Target, a DUF4440 domain-containing protein from Sphingomonadaceae: MDISAMTRRYPARLLLCAALGSALLPGLAHADTKSDLEARYAALKSAMDTREPDEIKPFLTPDFKRTDLGGNSMSADQMIDRLANIPVDPNRKSTNTIISVTLEGQTAQVEQRQDASDSREGRDGETHQFAMSELSHDTWVQTGTGWLLKSTEAEQMTISRDGQVVRTMKKGDPMPPRGAGGPGGGPGGRMGPRPDGNN

Starting minibinder, 85 residues: MNRRQRRAMERAVRKLSRKYGLSEAQVRDLLEWAVSLMEDPGLDADDAEGSLALMTDDPTFNEGGVIASPEMIKEAARLVQEILS

Here is the predicted structure of the unmutated complex.
Amino acid sequence: MDISAMTRRYPARLLLCAALGSALLPGLAHADTKSDLEARYAALKSAMDTREPDEIKPFLTPDFKRTDLGGNSMSADQMIDRLANIPVDPNRKSTNTIISVTLEGQTAQVEQRQDASDSREGRDGETHQFAMSELSHDTWVQTGTGWLLKSTEAEQMTISRDGQVVRTMKKGDPMPPRGAGGPGGGPGGRMGPRPDGNN
Amino acid sequence: MNRRQRRAMERAVRKLSRKYGLSEAQVRDLLEWAVSLMEDPGLDADDAEGSLALMTDDPTFNEGGVIASPEMIKEAARLVQEILS
Repeated sequence: MDISAMTRRYPARLLLCAALGSALLPGLAHADTKSDLEARYAALKSAMDTREPDEIKPFLTPDFKRTDLGGNSMSADQMIDRLANIPVDPNRKSTNTIISVTLEGQTAQVEQRQDASDSREGRDGETHQFAMSELSHDTWVQTGTGWLLKSTEAEQMTISRDGQVVRTMKKGDPMPPRGAGGPGGGPGGRMGPRPDGNN
Repeated sequence: MNRRQRRAMERAVRKLSRKYGLSEAQVRDLLEWAVSLMEDPGLDADDAEGSLALMTDDPTFNEGGVIASPEMIKEAARLVQEILS
């Protein structure tokens, strides 16, 4: 009769360490990648501020492409040549924020936002804050030398005054024509230079 | 813009290019941005000038790279306002 007492043991239940392991690993790897890319965005911003090709190019793939809202693309060399003529404004404030990261093998598809702002006195004598926010889809590639940016494509730009949105432009929207007078207004600035020799 | 305004634009491009030592293509980019902003019915002239200032030194990869100092931005906005008036 005493043997039946030994058969009444609780199950040797291995509690559930496996559930922790399997449920969390993909999310932790994703968060580690986000932190790595945040550091790369910050370092790239600093490199861009130097205006120096030798500081900037190491962040980019050889086939790097930057694409604006109008669908105009430029290479790394074209972008850097353009930047070489832009003075750094030490008073500009800007930030980059990663919205999402999706890993696809050795690539990361990133949605990110850049915000920049400045304050100006208006004609009414009042100070107004202006802000620009740009959303982009960025593709990063993991290499033996670290994460390199392969492409960045603008998706949306928002302009705000004193916290109120005054203009939003999206990829695929018709670009507003320059002036009511018709075709003479050439959209060259944001869509790239016109190839007509008026450089 | 109509034909008169385009001629005035090209004069402004040459003036600013010479004054600031920038290519005409780069100056045209600035002035065309200014026109786009100042023709927007949702923006007044101060809105347009403030927005243009944000676009000049853009560390982002996409819509940035409009070349201007604060003084050049004010002059560009004034010239475009005159062209469009």

The site spanned target strands bearing nonpolar Phe130, Met132, Met157, Ile159 and Val166, along with neighboring helices and a loop containing Met175, Pro176 and Pro177. It was also rich in arginines, including Arg120, Arg123, Arg161 and Arg167. All structures and outcomes were computed, and nothing was measured in a laboratory.

Trial 1 put arginine in place of binder Asp47, a helix 3 residue that lay against target Phe130 and formed a salt bridge with Arg161. The model suggested that the replacement left affinity far lower than before. No reliable pose emerged, but turning a charge attraction with Arg161 into a repulsion was the likely cause. Asp47 was kept.

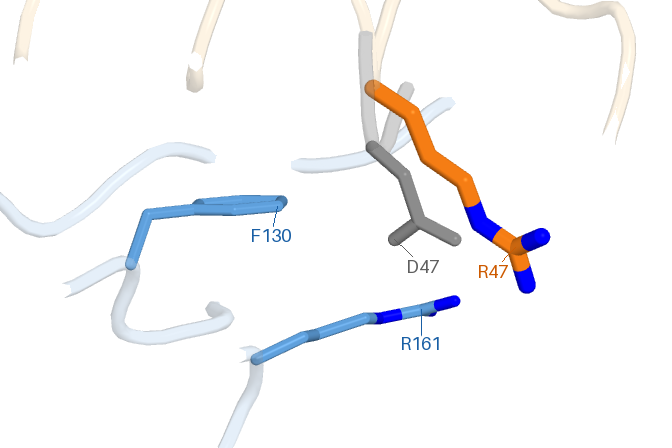
Arginine (orange) in place of Asp47 (gray), laid onto the parent's pose beside target Phe130 and Arg161 (blue). Here and below, any dashes link polar atoms that lie close in one sampled model; the text follows the consensus of the predictions, so the two can differ.

Trial 2 put leucine in place of binder Ser51, which touched target Ile159 from helix 3. With this replacement applied, predicted binding was greatly enhanced. The pose shifted, and Leu51 reached target Phe130 and Val166 as well as Ile159. A larger nonpolar side chain probably covered this hydrophobic patch better than a small hydroxyl group could. The variant became the parent sequence.

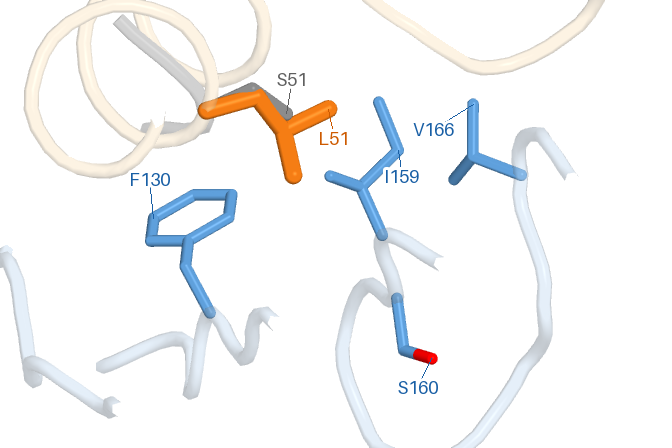
Leucine in place of Ser51, with target Phe130, Ile159 and Val166.

Trial 3 put glutamate in place of Thr60, a binder loop residue that grazed target Met48, Arg66 and Met79. The modelled interaction suffered badly. In an altered pose, Glu60 lay against target Asp68 and near Glu134, suggesting repulsion among the acids. Binder Asp40 also lost its salt bridge to target Arg167. The replacement was dropped.

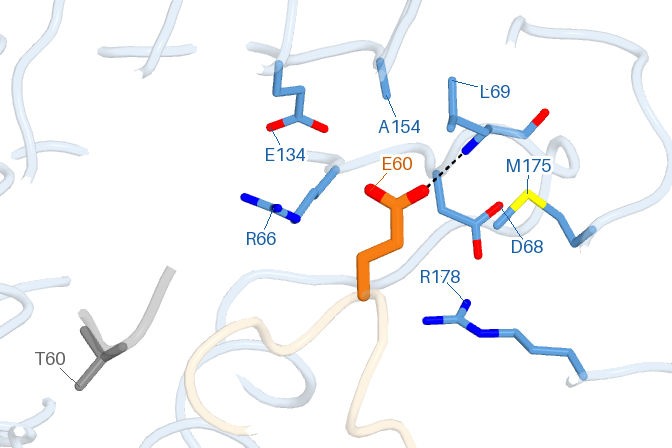
Glutamate in place of Thr60, with the old binder laid onto the new pose near target Arg66, Asp68 and Glu134.

Trial 4 put lysine in place of binder Leu54, which rested on target Arg92, Ala116, Ser117 and Phe130 through Met132 from helix 3. The model suggested that affinity stayed about where it was. The pose shifted, and Lys54 kept most of that packing, paired with target Asp118 and approached the positive Arg92. The new attraction and repulsion may have cancelled. Leu54 stayed.

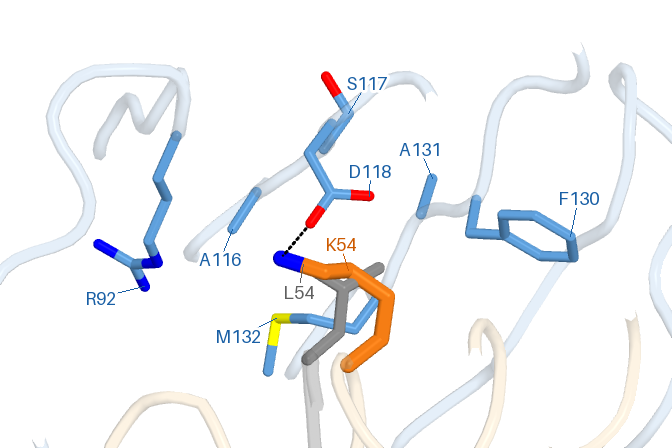
Lysine in place of Leu54, with target Arg92, Asp118, Phe130 and Met132.

Trial 5 put tyrosine in place of binder Asp29, in helix 2, which had no lasting target contact in the parent sequence. With tyrosine there, computed binding was enhanced. The binder repositioned, and Tyr29 lay against target Met175 and Pro176, whose nonpolar surfaces probably suited a ring better than a carboxylate. This variant became the parent sequence.

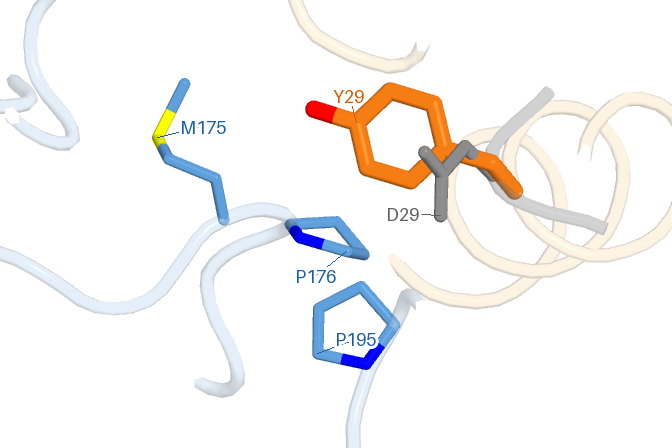
Tyrosine in place of Asp29, with target Met175 and Pro176.

Trial 6 combined serine in place of binder Met55 with glycine in place of Glu63. Met55, in helix 3, had contacted target Met157 and Ile159, while Glu63 had hydrogen-bonded to target Asn72 from the following loop. The predicted interaction suffered greatly. In a changed pose, Ser55 retained only Met157, and the Gly63 backbone hydrogen-bonded to target Leu69 and Glu134. Lost packing, a more flexible loop or both could have been responsible. Neither replacement was kept.

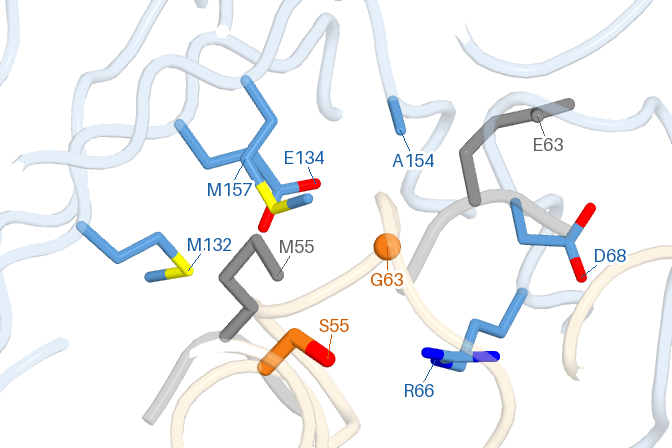
Serine in place of Met55 and glycine in place of Glu63, with the old binder laid onto the new pose near target Glu134 and Met157.

Trial 7 put glutamate in place of Ala45 and valine in place of Leu51, both in binder helix 3. Ala45 had brushed target Arg123, and Leu51 had covered Phe130, Ile159 and Val166. With both applied, predicted binding was reduced. The pose moved, and Glu45 formed a salt bridge with Arg123, while Val51 fell short of Val166. The shorter side chain was a plausible cause, though this trial alone could not separate the two. Both were discarded.

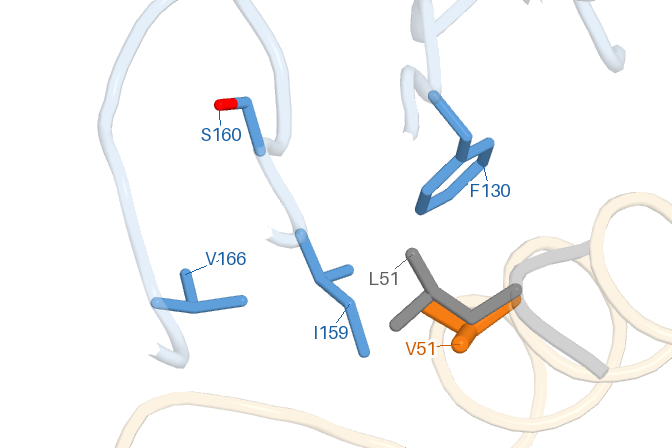
Valine in place of Leu51, with target Phe130, Ile159 and Val166.

Trial 8 put isoleucine in place of both Glu10, in binder helix 1, and Phe61, in the loop after helix 3. Neither had consistently touched the target. The modelled interaction was essentially unaffected. Ile10 made no stable contact and Ile61 only skimmed target Arg82, so presumably little was gained or lost. The parent sequence stood.

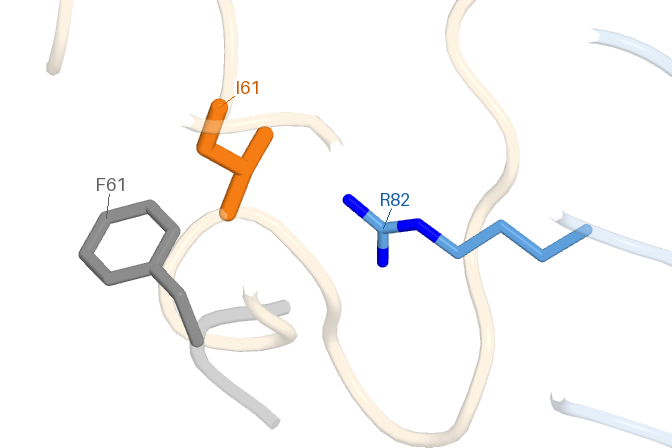
Isoleucine in place of Phe61, with the old binder laid onto the new pose near target Arg82.

Trial 9 put glutamate in place of Arg28 and aspartate in place of Glu32, in binder helix 2. Only Glu32 had a regular partner, target Pro176. The model suggested that the pair left affinity roughly unchanged. Asp32 kept that contact, and Glu28 gained a salt bridge to target Arg190, perhaps worth little because that glycine-rich tail was likely flexible. Neither was carried forward.

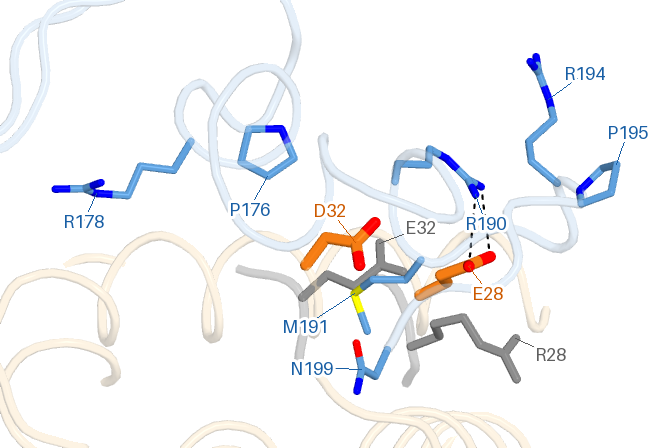
Glutamate in place of Arg28 and aspartate in place of Glu32, with target Pro176 and Arg190.

Trial 10 put leucine in place of binder Trp33 and aspartate in place of Met55. From helix 2, Trp33 had spanned target Met169, Met175, Pro176 and Pro177, while Met55 had touched Met157 and Ile159. With these applied, computed binding was sharply reduced. In the shifted pose, Leu33 kept only Met169 and Pro176, and Asp55 only Met157. Losing the broad ring and setting a charge against nonpolar surface may both have hurt. Both were dropped.

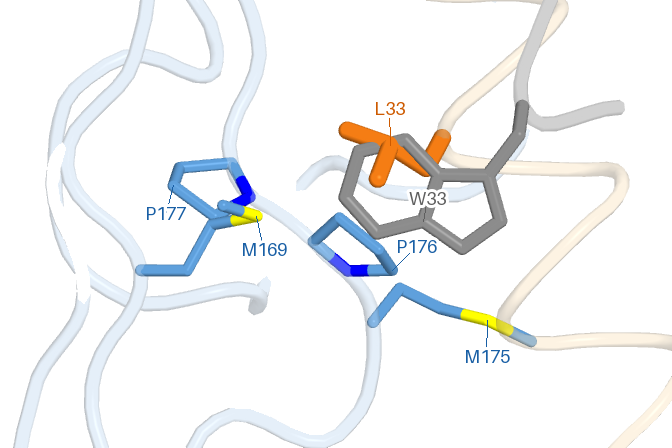
Leucine in place of Trp33, with target Met169, Met175, Pro176 and Pro177.

Trial 11 put phenylalanine in place of binder Met55, the partner of target Met157 and Ile159. The predicted interaction suffered. Phe55 touched Met157 but missed Ile159, as serine and aspartate had. Hydrophobicity alone seemed insufficient, and methionine's flexible reach probably mattered. Met55 was retained.

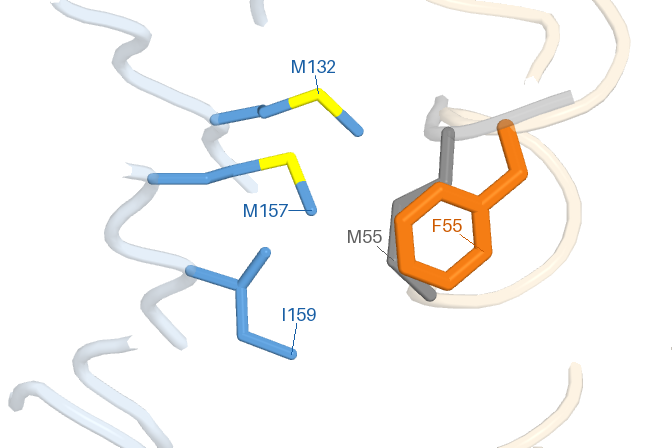
Phenylalanine in place of Met55, with target Met132, Met157 and Ile159.

Trial 12 isolated glutamate in place of binder Ala45, which lightly touched target Arg123. The model suggested that affinity remained about the same. Glu45 again formed a salt bridge with Arg123, possibly adding little because binder Asp46 already paired with it. This pointed to Val51 as the likely liability in trial 7. Ala45 stayed.

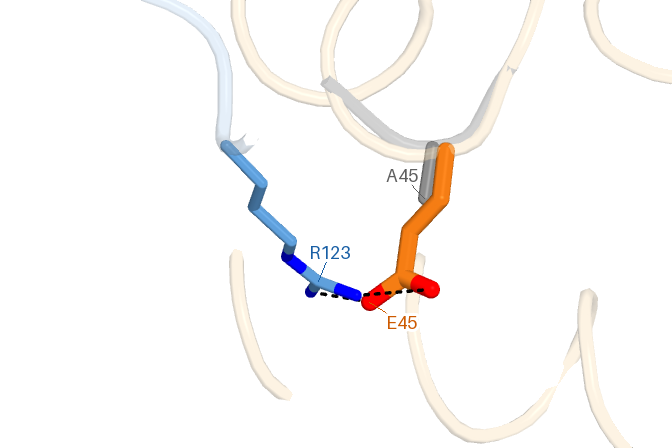
Glutamate in place of Ala45, with target Arg123.

Trial 13 put glutamine in place of binder Val35, a helix 2 residue without a persistent target contact. With it applied, predicted binding was maintained. Gln35 found no partner either, consistent with a position contributing little to the interface. The parent sequence was unchanged.

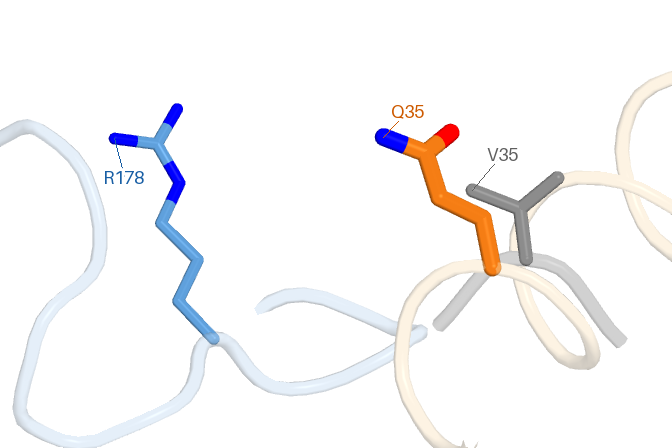
Glutamine in place of Val35, with target Arg178.

Trial 14 put tyrosine in place of binder Thr56 and tryptophan in place of Thr60. Thr56 had grazed target Ile86 from helix 3, and Thr60 had hydrogen-bonded to target Arg66 from the loop. The modelled interaction benefited. Tyr56 made only glancing contacts, whereas Trp60 settled among target Leu44, Met48, Phe64, Arg66, Met79 and Thr152, with a backbone hydrogen bond to Arg66. Filling this largely nonpolar pocket was the likelier explanation, although neither replacement was tested alone. Both entered the parent sequence.

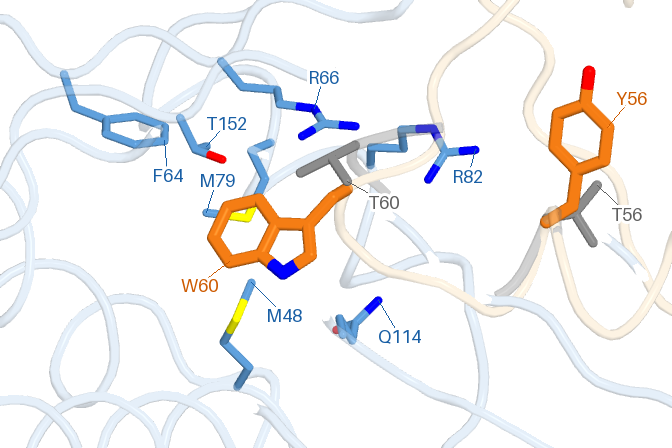
Tyrosine in place of Thr56 and tryptophan in place of Thr60, with target Met48, Phe64, Arg66, Met79 and Arg82.

Trial 15 put phenylalanine in place of Leu43, a binder loop residue resting on target Val166. The model suggested that this left affinity about where it was. Phe43 kept Val166 and also reached target Arg161, and the contacts did not explain why that brought no gain. Leu43 was kept.

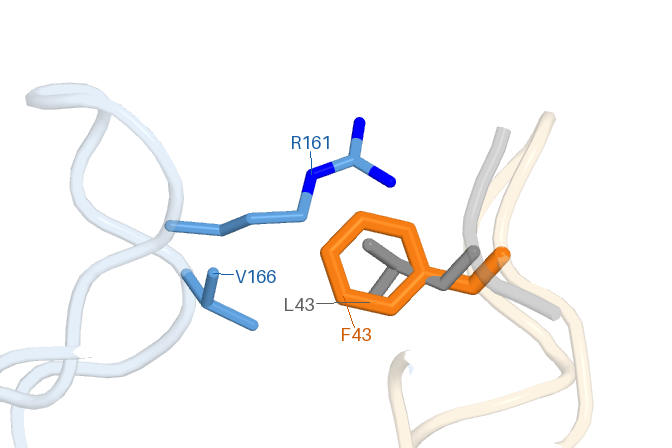
Phenylalanine in place of Leu43, with target Arg161 and Val166.

The best design came from trial 14, carried Tyr29, Leu51, Tyr56 and Trp60, and was predicted to bind far better than the start: MNRRQRRAMERAVRKLSRKYGLSEAQVRYLLEWAVSLMEDPGLDADDAEGLLALMYDDPWFNEGGVIASPEMIKEAARLVQEILS

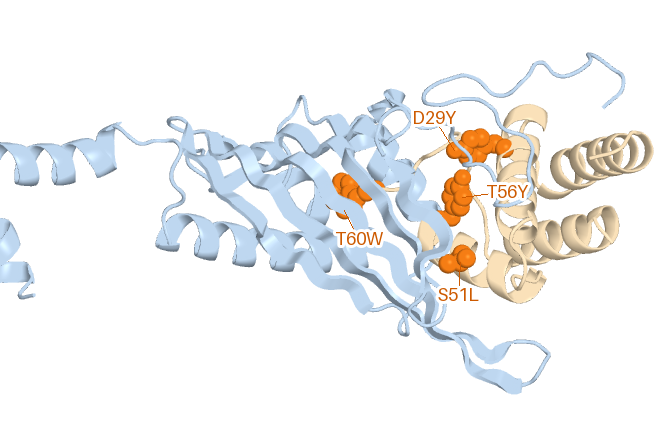
The final complex, with the target pale blue, the binder pale orange and the side chains that differ from the start as orange spheres.

Overall, the predictions favored well-fitted nonpolar side chains supported by acids facing target arginines. On the binder, that meant leucine at 51 to span target Phe130, Ile159 and Val166, methionine at 55 to reach Met157 and Ile159, and tyrosine at 29 against Met175 and Pro176. Tryptophans at binder positions 33 and 60 also appeared favored, on evidence from paired replacements. Binder Asp40, Asp46, Asp47 and Glu49 paired with target Arg167, Arg123, Arg161 and Arg120 respectively, while position 54 accepted leucine or lysine, and extra salt bridges from 28 or 45 offered no clear gain. The predictions argued against a positive charge at 47, an acid at 60, a shorter side chain at 51, and a rigid ring or probably a small polar residue at 55.